# Antibody Fv variants against a YopX protein domain-containing protein

Target, YopX protein domain-containing protein: MKGDYVKLSEILIGYEKGMYKDGDVFLYQNDTSMQAMLQFGDLVWRDDQVAVSCKNISRDIWAYKERLKNPARYSS

Starting Fv, numbered sequentially along each chain: VH: QVQLVQSGAEVKKPGASVKVSCKASGYTFTYYGIHWVRQAPGQGLEWMGRIFPENDDTKYAPRLQDRVTMTRDTSTSTVYMELSSLRSEDTAVYYCARDGDFSLDYWGQGTTVTVSS VL: DVVMTQSPLSLPVTLGQPASISCKSSQSVQDSYGDNYLNWFQQRPGQSPRRLIYWVSDRASGVPDRFSGSGSGTDFTLKISRVEAEDVGVYYCMQNLQYPHTFGQGTRLEIK

In silico complex, binder last:
Amino acid sequence: MKGDYVKLSEILIGYEKGMYKDGDVFLYQNDTSMQAMLQFGDLVWRDDQVAVSCKNISRDIWAYKERLKNPARYSS
Amino acid sequence: QVQLVQSGAEVKKPGASVKVSCKASGYTFTYYGIHWVRQAPGQGLEWMGRIFPENDDTKYAPRLQDRVTMTRDTSTSTVYMELSSLRSEDTAVYYCARDGDFSLDYWGQGTTVTVSS
Amino acid sequence: DVVMTQSPLSLPVTLGQPASISCKSSQSVQDSYGDNYLNWFQQRPGQSPRRLIYWVSDRASGVPDRFSGSGSGTDFTLKISRVEAEDVGVYYCMQNLQYPHTFGQGTRLEIK
């Protein structure tokens, strides 16, 4: 899990299968400035809570970072 | 087993270019970035840049961005680093390394590039 | 660029004794979520670098538990609880929070 690399499509399918859960955090191309989190079945950017685009679902590669206990749903 | 195998040693004259290859095996090639790091004789490590093979996305160290180009061939699971306008200070061992587990988890054996007049 | 400064640059150690290497960054390597992007590498004579530690304190697979890392923000430490002959080499810290990624200048560990 930690350090696993997956396509966006695999994240969404994994959520449906219970492999991933709300509060799972991913890094786009292992870039620390591009972090997203699963929130109610959507992958959203951690900094603004905007949904990650699905236009590149088969080409976007994400690194699994961690599972948060209480996923942040808003920016402060 | 993850393995990165690099091309052999090169001797170049100043002003020439060099292209070093790094062939990956034992994992899904397009899922991991490949970084290049060089080490001049008796010196420390210098990060040169990285390529993400799935979409050909690159980041280069600002000091080198005018002279370095990184490419890949997904059909052979190989990345390439080309350094142009070579100078004597480019004499170094050049390493490729996989970006896994949040940092450089596997390294190639190194390629010695010697730039001499 | 984030400048990484190691001390000492040369570290002679008696076999079986502890060793400690400091790494200080010119700016924080902590992201806005509190995670520190600090790594340690070992380069044995004539070999490629090998990852020892990532995320400040997580040991890479196959790294003995005598290696440990600690620190946060700008100050980090690599410790070897009991130096063995195979530990001879140069140790580098590296930050990967920001591009370009940057290494410390290295610490040469020798058995005296």

All structures and binding outcomes here were computed, and none was measured in an experiment.

## 1. VL Y33→H

The first candidate put histidine in place of VL Y33, a CDR-L1 residue that lay against target Q35 and R46. Predicted binding was greatly reduced, and the starting design was kept. The complex could not be modelled reliably, so the histidine's contacts were unknown. Its smaller, more polar ring may have covered those side chains poorly.

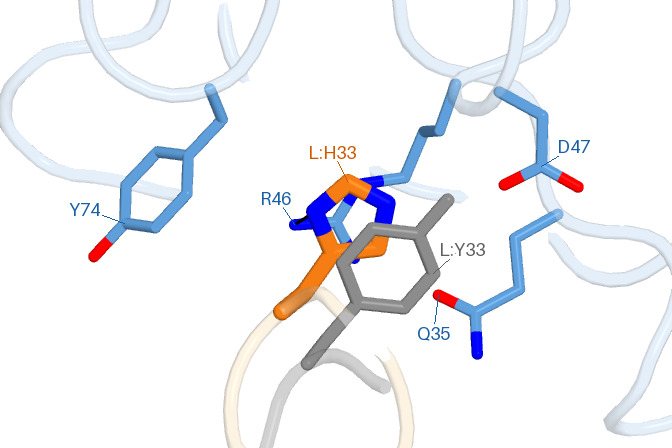
VL Y33→H near target Q35, R46, D47 and Y74, with the old side chain gray, the new one orange and target residues blue. Dashes in these pictures mark polar contacts in a single prediction; the text counts only contacts that most of the models share.

## 2. VH F52→S

VH F52 in CDR-H2, which rested on target Q29 and I61, was changed to serine. The candidate ranked far lower than the starting design. No dependable binding arrangement emerged. Serine probably left bare the nonpolar surface that the phenyl ring had covered.

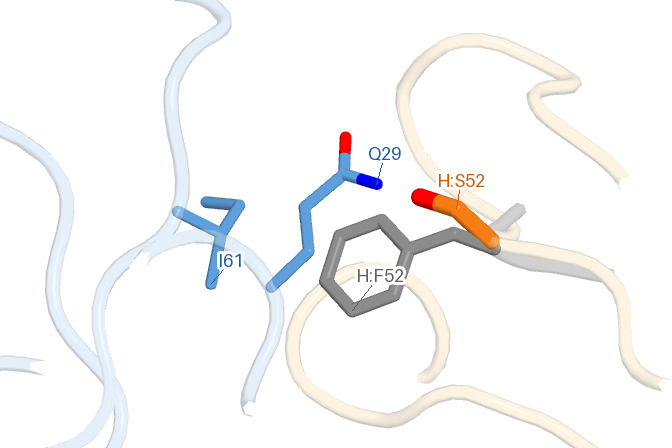
VH F52→S beside target Q29 and I61, with the variant overlaid on the earlier pose.

## 3. VL L97→H

Histidine replaced VL L97 in CDR-L3, whose backbone formed a hydrogen bond with target T32. The modelled interface improved, making this the best design so far.

VL H97 kept the backbone bond and also bonded to target T32 through its side chain, which leucine cannot do. Elsewhere, VH Y31 gained contact with target V6 and E10, and VH N55 with target R59. Giving the threonine a polar partner was the likeliest source of the gain.

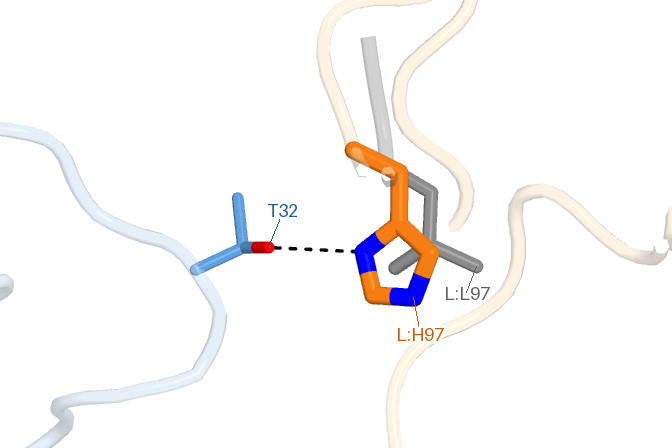
VL L97→H next to target T32.

## 4. VH E54→D

With VL H97 carried forward, VH E54 in CDR-H2 was shortened to aspartate. The glutamate had formed a salt bridge with target K7 and met target R59 through packing and a backbone hydrogen bond. The predicted effect was negative, and the mutation was dropped.

Aspartate retained these interactions, but neighbouring VH N55 no longer leaned on target R59. The shorter side chain may have shifted the loop, though the contacts offered only a partial explanation.

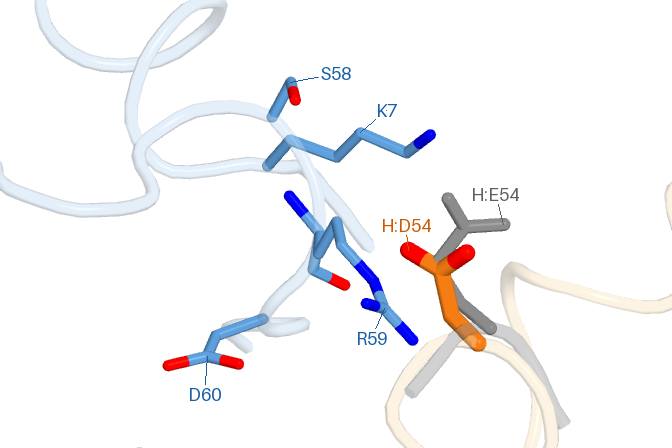
VH E54→D among target K7, S58, R59 and D60.

## 5. VH F52→I

This candidate exchanged VH F52, the ring against target Q29 and I61, for isoleucine. It was predicted to bind much more weakly than the best design so far.

Isoleucine touched the same residues plus target Y5, but its surroundings rearranged. VH Y31 lost its packing against target Y5, V6 and K7 while gaining a backbone bond to Y5, and VH E54 and N55 picked up contacts with target K7 and R59, respectively. Together with the serine result, this suggested that the flat aromatic ring helped seat the VH loops in a way hydrophobicity alone could not.

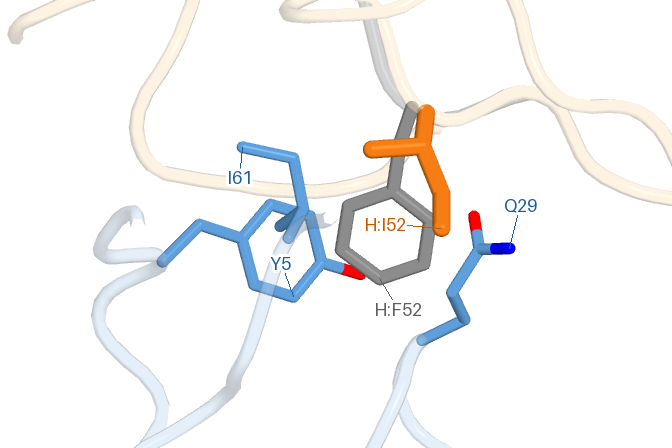
VH F52→I with target Y5, Q29 and I61, the earlier binder overlaid on the new pose.

## 6. VL D35→L

VL D35 in CDR-L1 became leucine. The aspartate had lain against target K65 and formed a salt bridge with it, while sitting near the like charge of target E66. The modelled interface deteriorated sharply. The variant could not be placed on the target with confidence. Losing the lysine's charge partner probably outweighed any relief from repulsion.

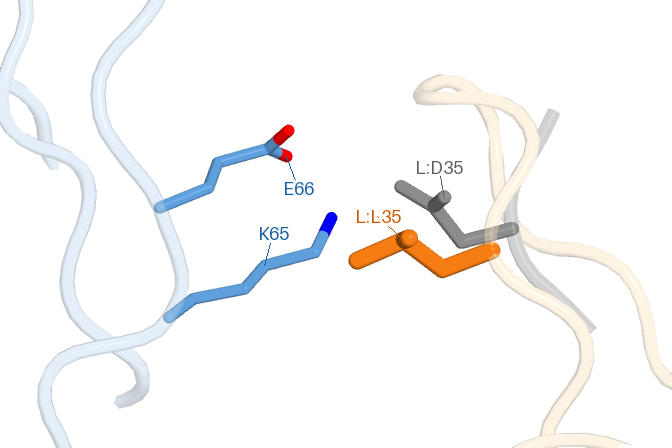
VL D35→L near target K65 and E66, with the variant superimposed on the earlier pose.

## 7. VL Y33→R

Arginine was substituted for VL Y33, which in the best design so far touched target Q35 and R46 and hydrogen-bonded to the backbone of target D47. This candidate ranked far lower. Its pose was too uncertain to assign contacts. A positive charge beside target R46 may have been repelled, and the ring's packing surface was gone as well.

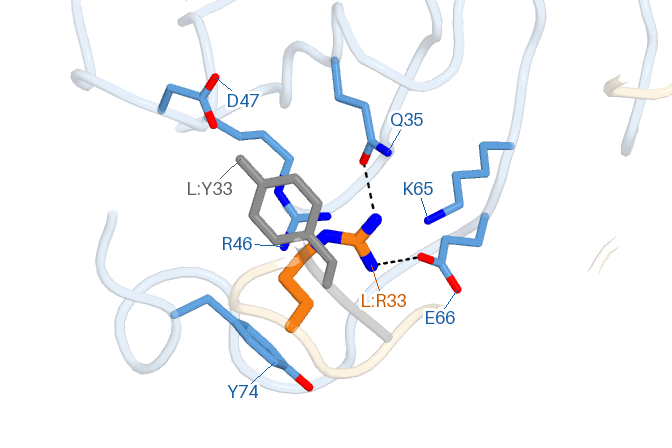
VL Y33→R amid target Q35, R46, D47, K65, E66 and Y74.

## 8. VL Y33→F

Changing VL Y33 to phenylalanine kept the ring that met target Q35 and R46 and removed the hydroxyl that bonded to the target D47 backbone. Predicted binding was reduced, so tyrosine stayed.

Phenylalanine preserved the local packing without the hydrogen bond. VH Y31 also lost its packing against target V6 and E10, as did VH N55 against target R59. The milder penalty than with histidine or arginine suggested that the six-membered ring mattered most and that the hydroxyl added to it.

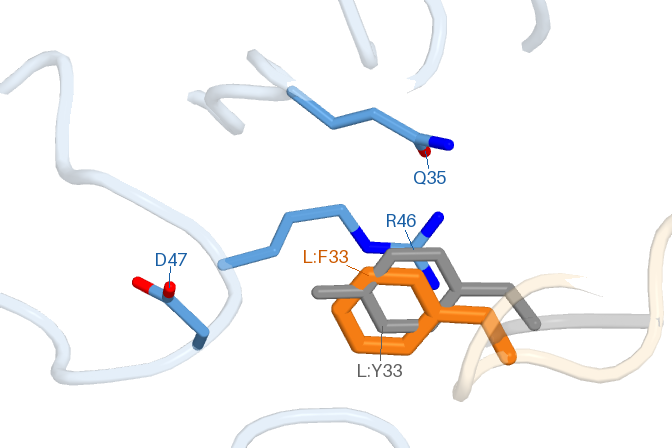
VL Y33→F alongside target Q35, R46 and D47.

## 9. VL Y99→D

VL Y99 in CDR-L3, which only grazed target Q29 and target D31, was mutated to aspartate. The predicted effect was strongly negative. No trustworthy pose was obtained, and the tyrosine's sparse contacts did not explain so large a loss. The new charge may have repelled target D31, or the ring may have supported the antibody's own loops.

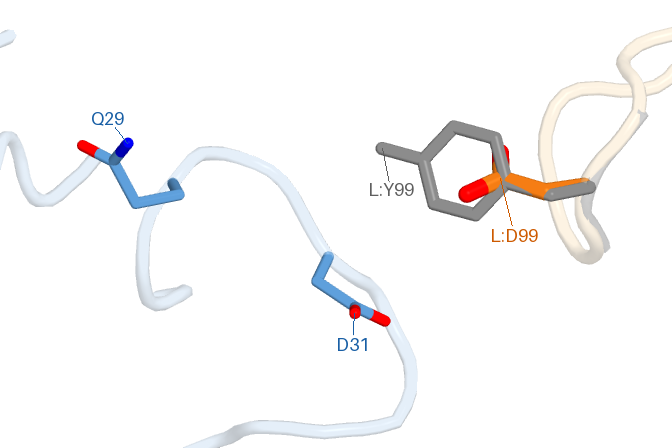
VL Y99→D near target Q29 and D31, with the variant overlaid on the earlier pose.

## 10. VL D31→S

Serine took the place of VL D31, a CDR-L1 residue with a hydrogen bond to target Q35 and a salt bridge to target K65. The candidate was predicted to bind more weakly.

Serine lost both interactions and merely brushed target Q35. New polar contacts joined VH R50 to target Q29 and VH E54 to target R59, while VH Y31 and N55 lost some packing. As with VL D35, the result pointed to the value of acidic partners around target K65.

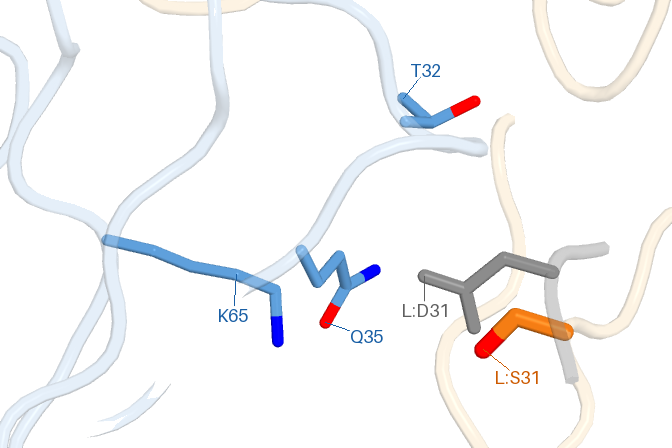
VL D31→S with target T32, Q35 and K65.

## 11. VH D101→N

VH D101 in CDR-H3, in marginal contact with target G3 and Y5, was changed to its neutral counterpart, asparagine. Predicted binding was improved, and the mutation joined VL H97 in the best design so far.

Asparagine only skimmed target K2, G3 and Y5. Elsewhere, VH D57 gained packing against target Q29, and VH N55 lost a hydrogen bond to target D60. These contacts gave no clear explanation. Possibly an amide was less costly to shield from water than a carboxylate with no charge partner on the target.

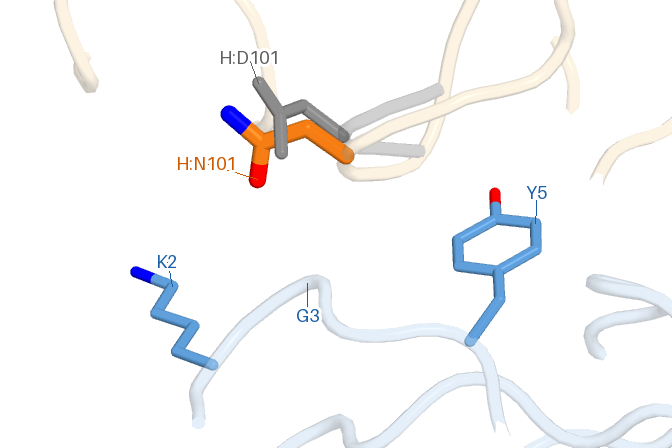
VH D101→N beside target K2, G3 and Y5.

## 12. VH G100→V

The adjacent VH G100, which lightly touched target Y5, was replaced by valine. The candidate ranked far lower than the best design so far.

Valine made no consistent contact with the target. VH Y32 now met target D4 and VH F52 reached target N30, while VH Y31 lost packing with target V6 and K7, and VH E54 with target R59. CDR-H3 may have needed glycine's small size or backbone freedom to hold the earlier arrangement.

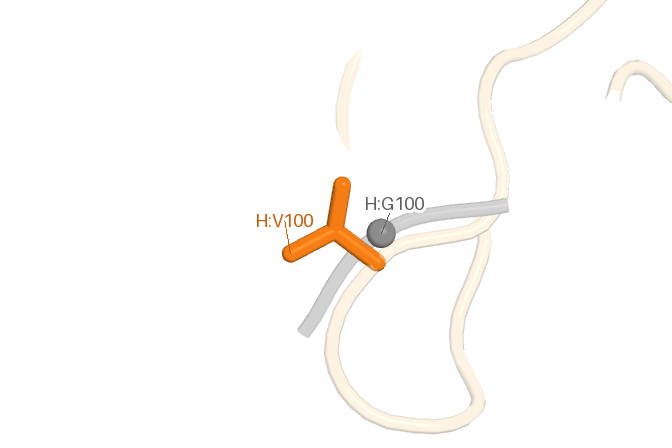
VH G100→V, with the earlier binder overlaid on the new pose and no target residue near enough to draw.

## 13. VH E54→L

Leucine replaced VH E54, which at this stage lay against target R59 and made a backbone hydrogen bond to it. The candidate was predicted to bind more tightly and became the best design so far, retaining VL H97 and VH N101.

VH L54 lacked that backbone bond but nestled against target K7, R59 and I61. VH N55 gained a bond to the target R59 backbone, VH Y31 reached target I61, and VH F102 reached target L27. The isoleucine and the aliphatic stems of the lysine and arginine probably formed a nonpolar patch that suited leucine better than either acidic residue.

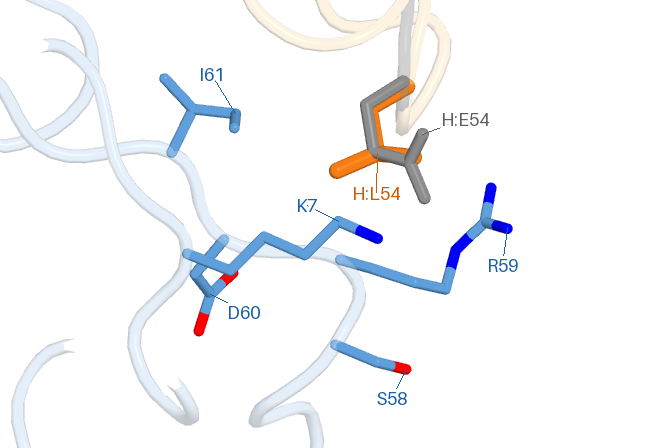
VH E54→L among target K7, S58, R59, D60 and I61.

## 14. VH Y31→L

VH Y31 in CDR-H1 was mutated to leucine. The tyrosine had spanned target V6, K7, E10 and I61 and hydrogen-bonded to E10. The modelled interface deteriorated greatly.

Leucine made only a backbone-to-backbone bond with target Y5. VH N55 lost its bond to target Y28, and VH R72 no longer sat near the like charge of target R59. Leucine apparently lacked the reach and polar tip needed to cover this surface.

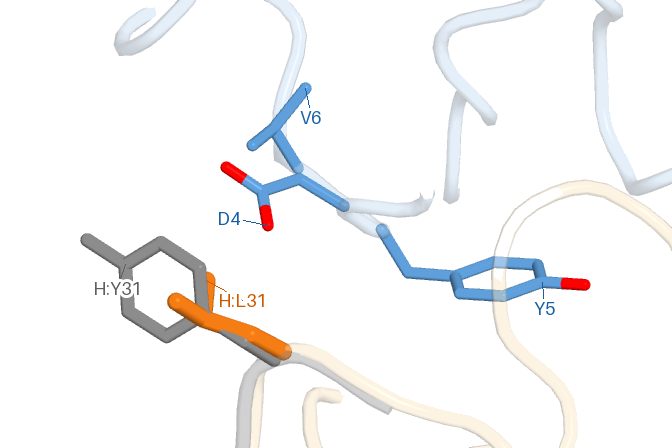
VH Y31→L near target D4, Y5 and V6, with the earlier binder superimposed on the new pose.

## 15. VH Y31→R

Arginine replaced the same VH Y31, with its packing across target V6, K7, E10 and I61 and its hydrogen bond to E10. Predicted binding was sharply reduced, and tyrosine was retained.

Arginine formed a salt bridge with target E10 and a backbone bond with target Y5, but reproduced none of the ring's packing. VH F52 shifted from target Q29 to Y5 and N30, VH Y32 came off target Y5, and VH L54 came off target R59. A charge pair seemed unable to make up for the broad aromatic contact.

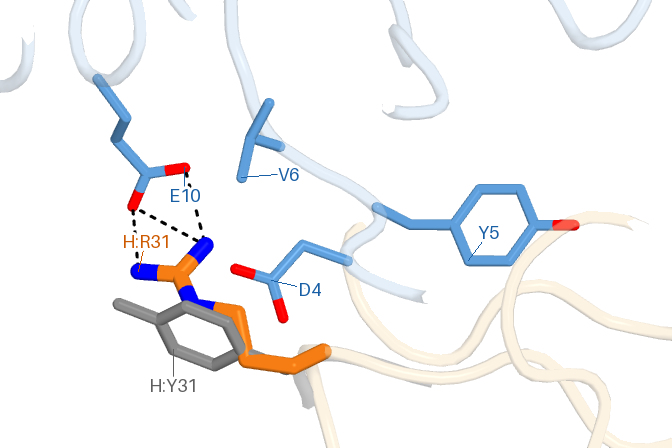
VH Y31→R with target D4, Y5, V6 and E10, the earlier binder overlaid on the new pose.

## The final design and what the predictions favor

Candidate 13 was the best overall. It combined VL L97→H, VH D101→N and VH E54→L, ranked far higher than the starting design, and had a confidently modelled interface.

Final sequence: VH: QVQLVQSGAEVKKPGASVKVSCKASGYTFTYYGIHWVRQAPGQGLEWMGRIFPLNDDTKYAPRLQDRVTMTRDTSTSTVYMELSSLRSEDTAVYYCARDGNFSLDYWGQGTTVTVSS VL: DVVMTQSPLSLPVTLGQPASISCKSSQSVQDSYGDNYLNWFQQRPGQSPRRLIYWVSDRASGVPDRFSGSGSGTDFTLKISRVEAEDVGVYYCMQNHQYPHTFGQGTRLEIK

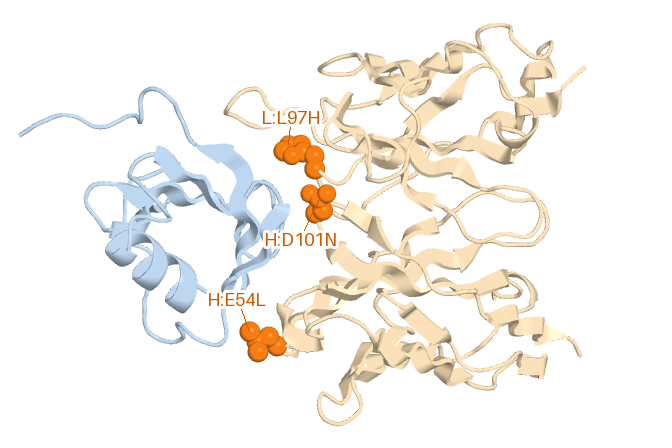
The final complex, with the target pale blue, the binder pale orange and the side chains that differ from the start as orange spheres.

The predictions favored aromatic residues at key packing sites: VH Y31 across target V6, K7, E10 and I61, VH F52 against target Q29, and VL Y33 against target Q35 and R46. They also favored acidic VL D31 and D35 around target K65, a nonpolar leucine at VH 54, and a hydrogen-bonding histidine at VL 97 beside target T32. VH F102 and VL W55 supplied further packing near target K2 and K65, and VH N55, D57 and D99 bonded to the target's Q29–N30 loop, although none of these was varied.

Where direct contact was sparse, the models preferred glycine at VH 100, neutral asparagine at VH 101 and tyrosine at VL 99. They disfavored trading the aromatic rings for smaller, aliphatic or charged side chains, removing the acidic partners of target K65, and adding branched bulk at VH 100.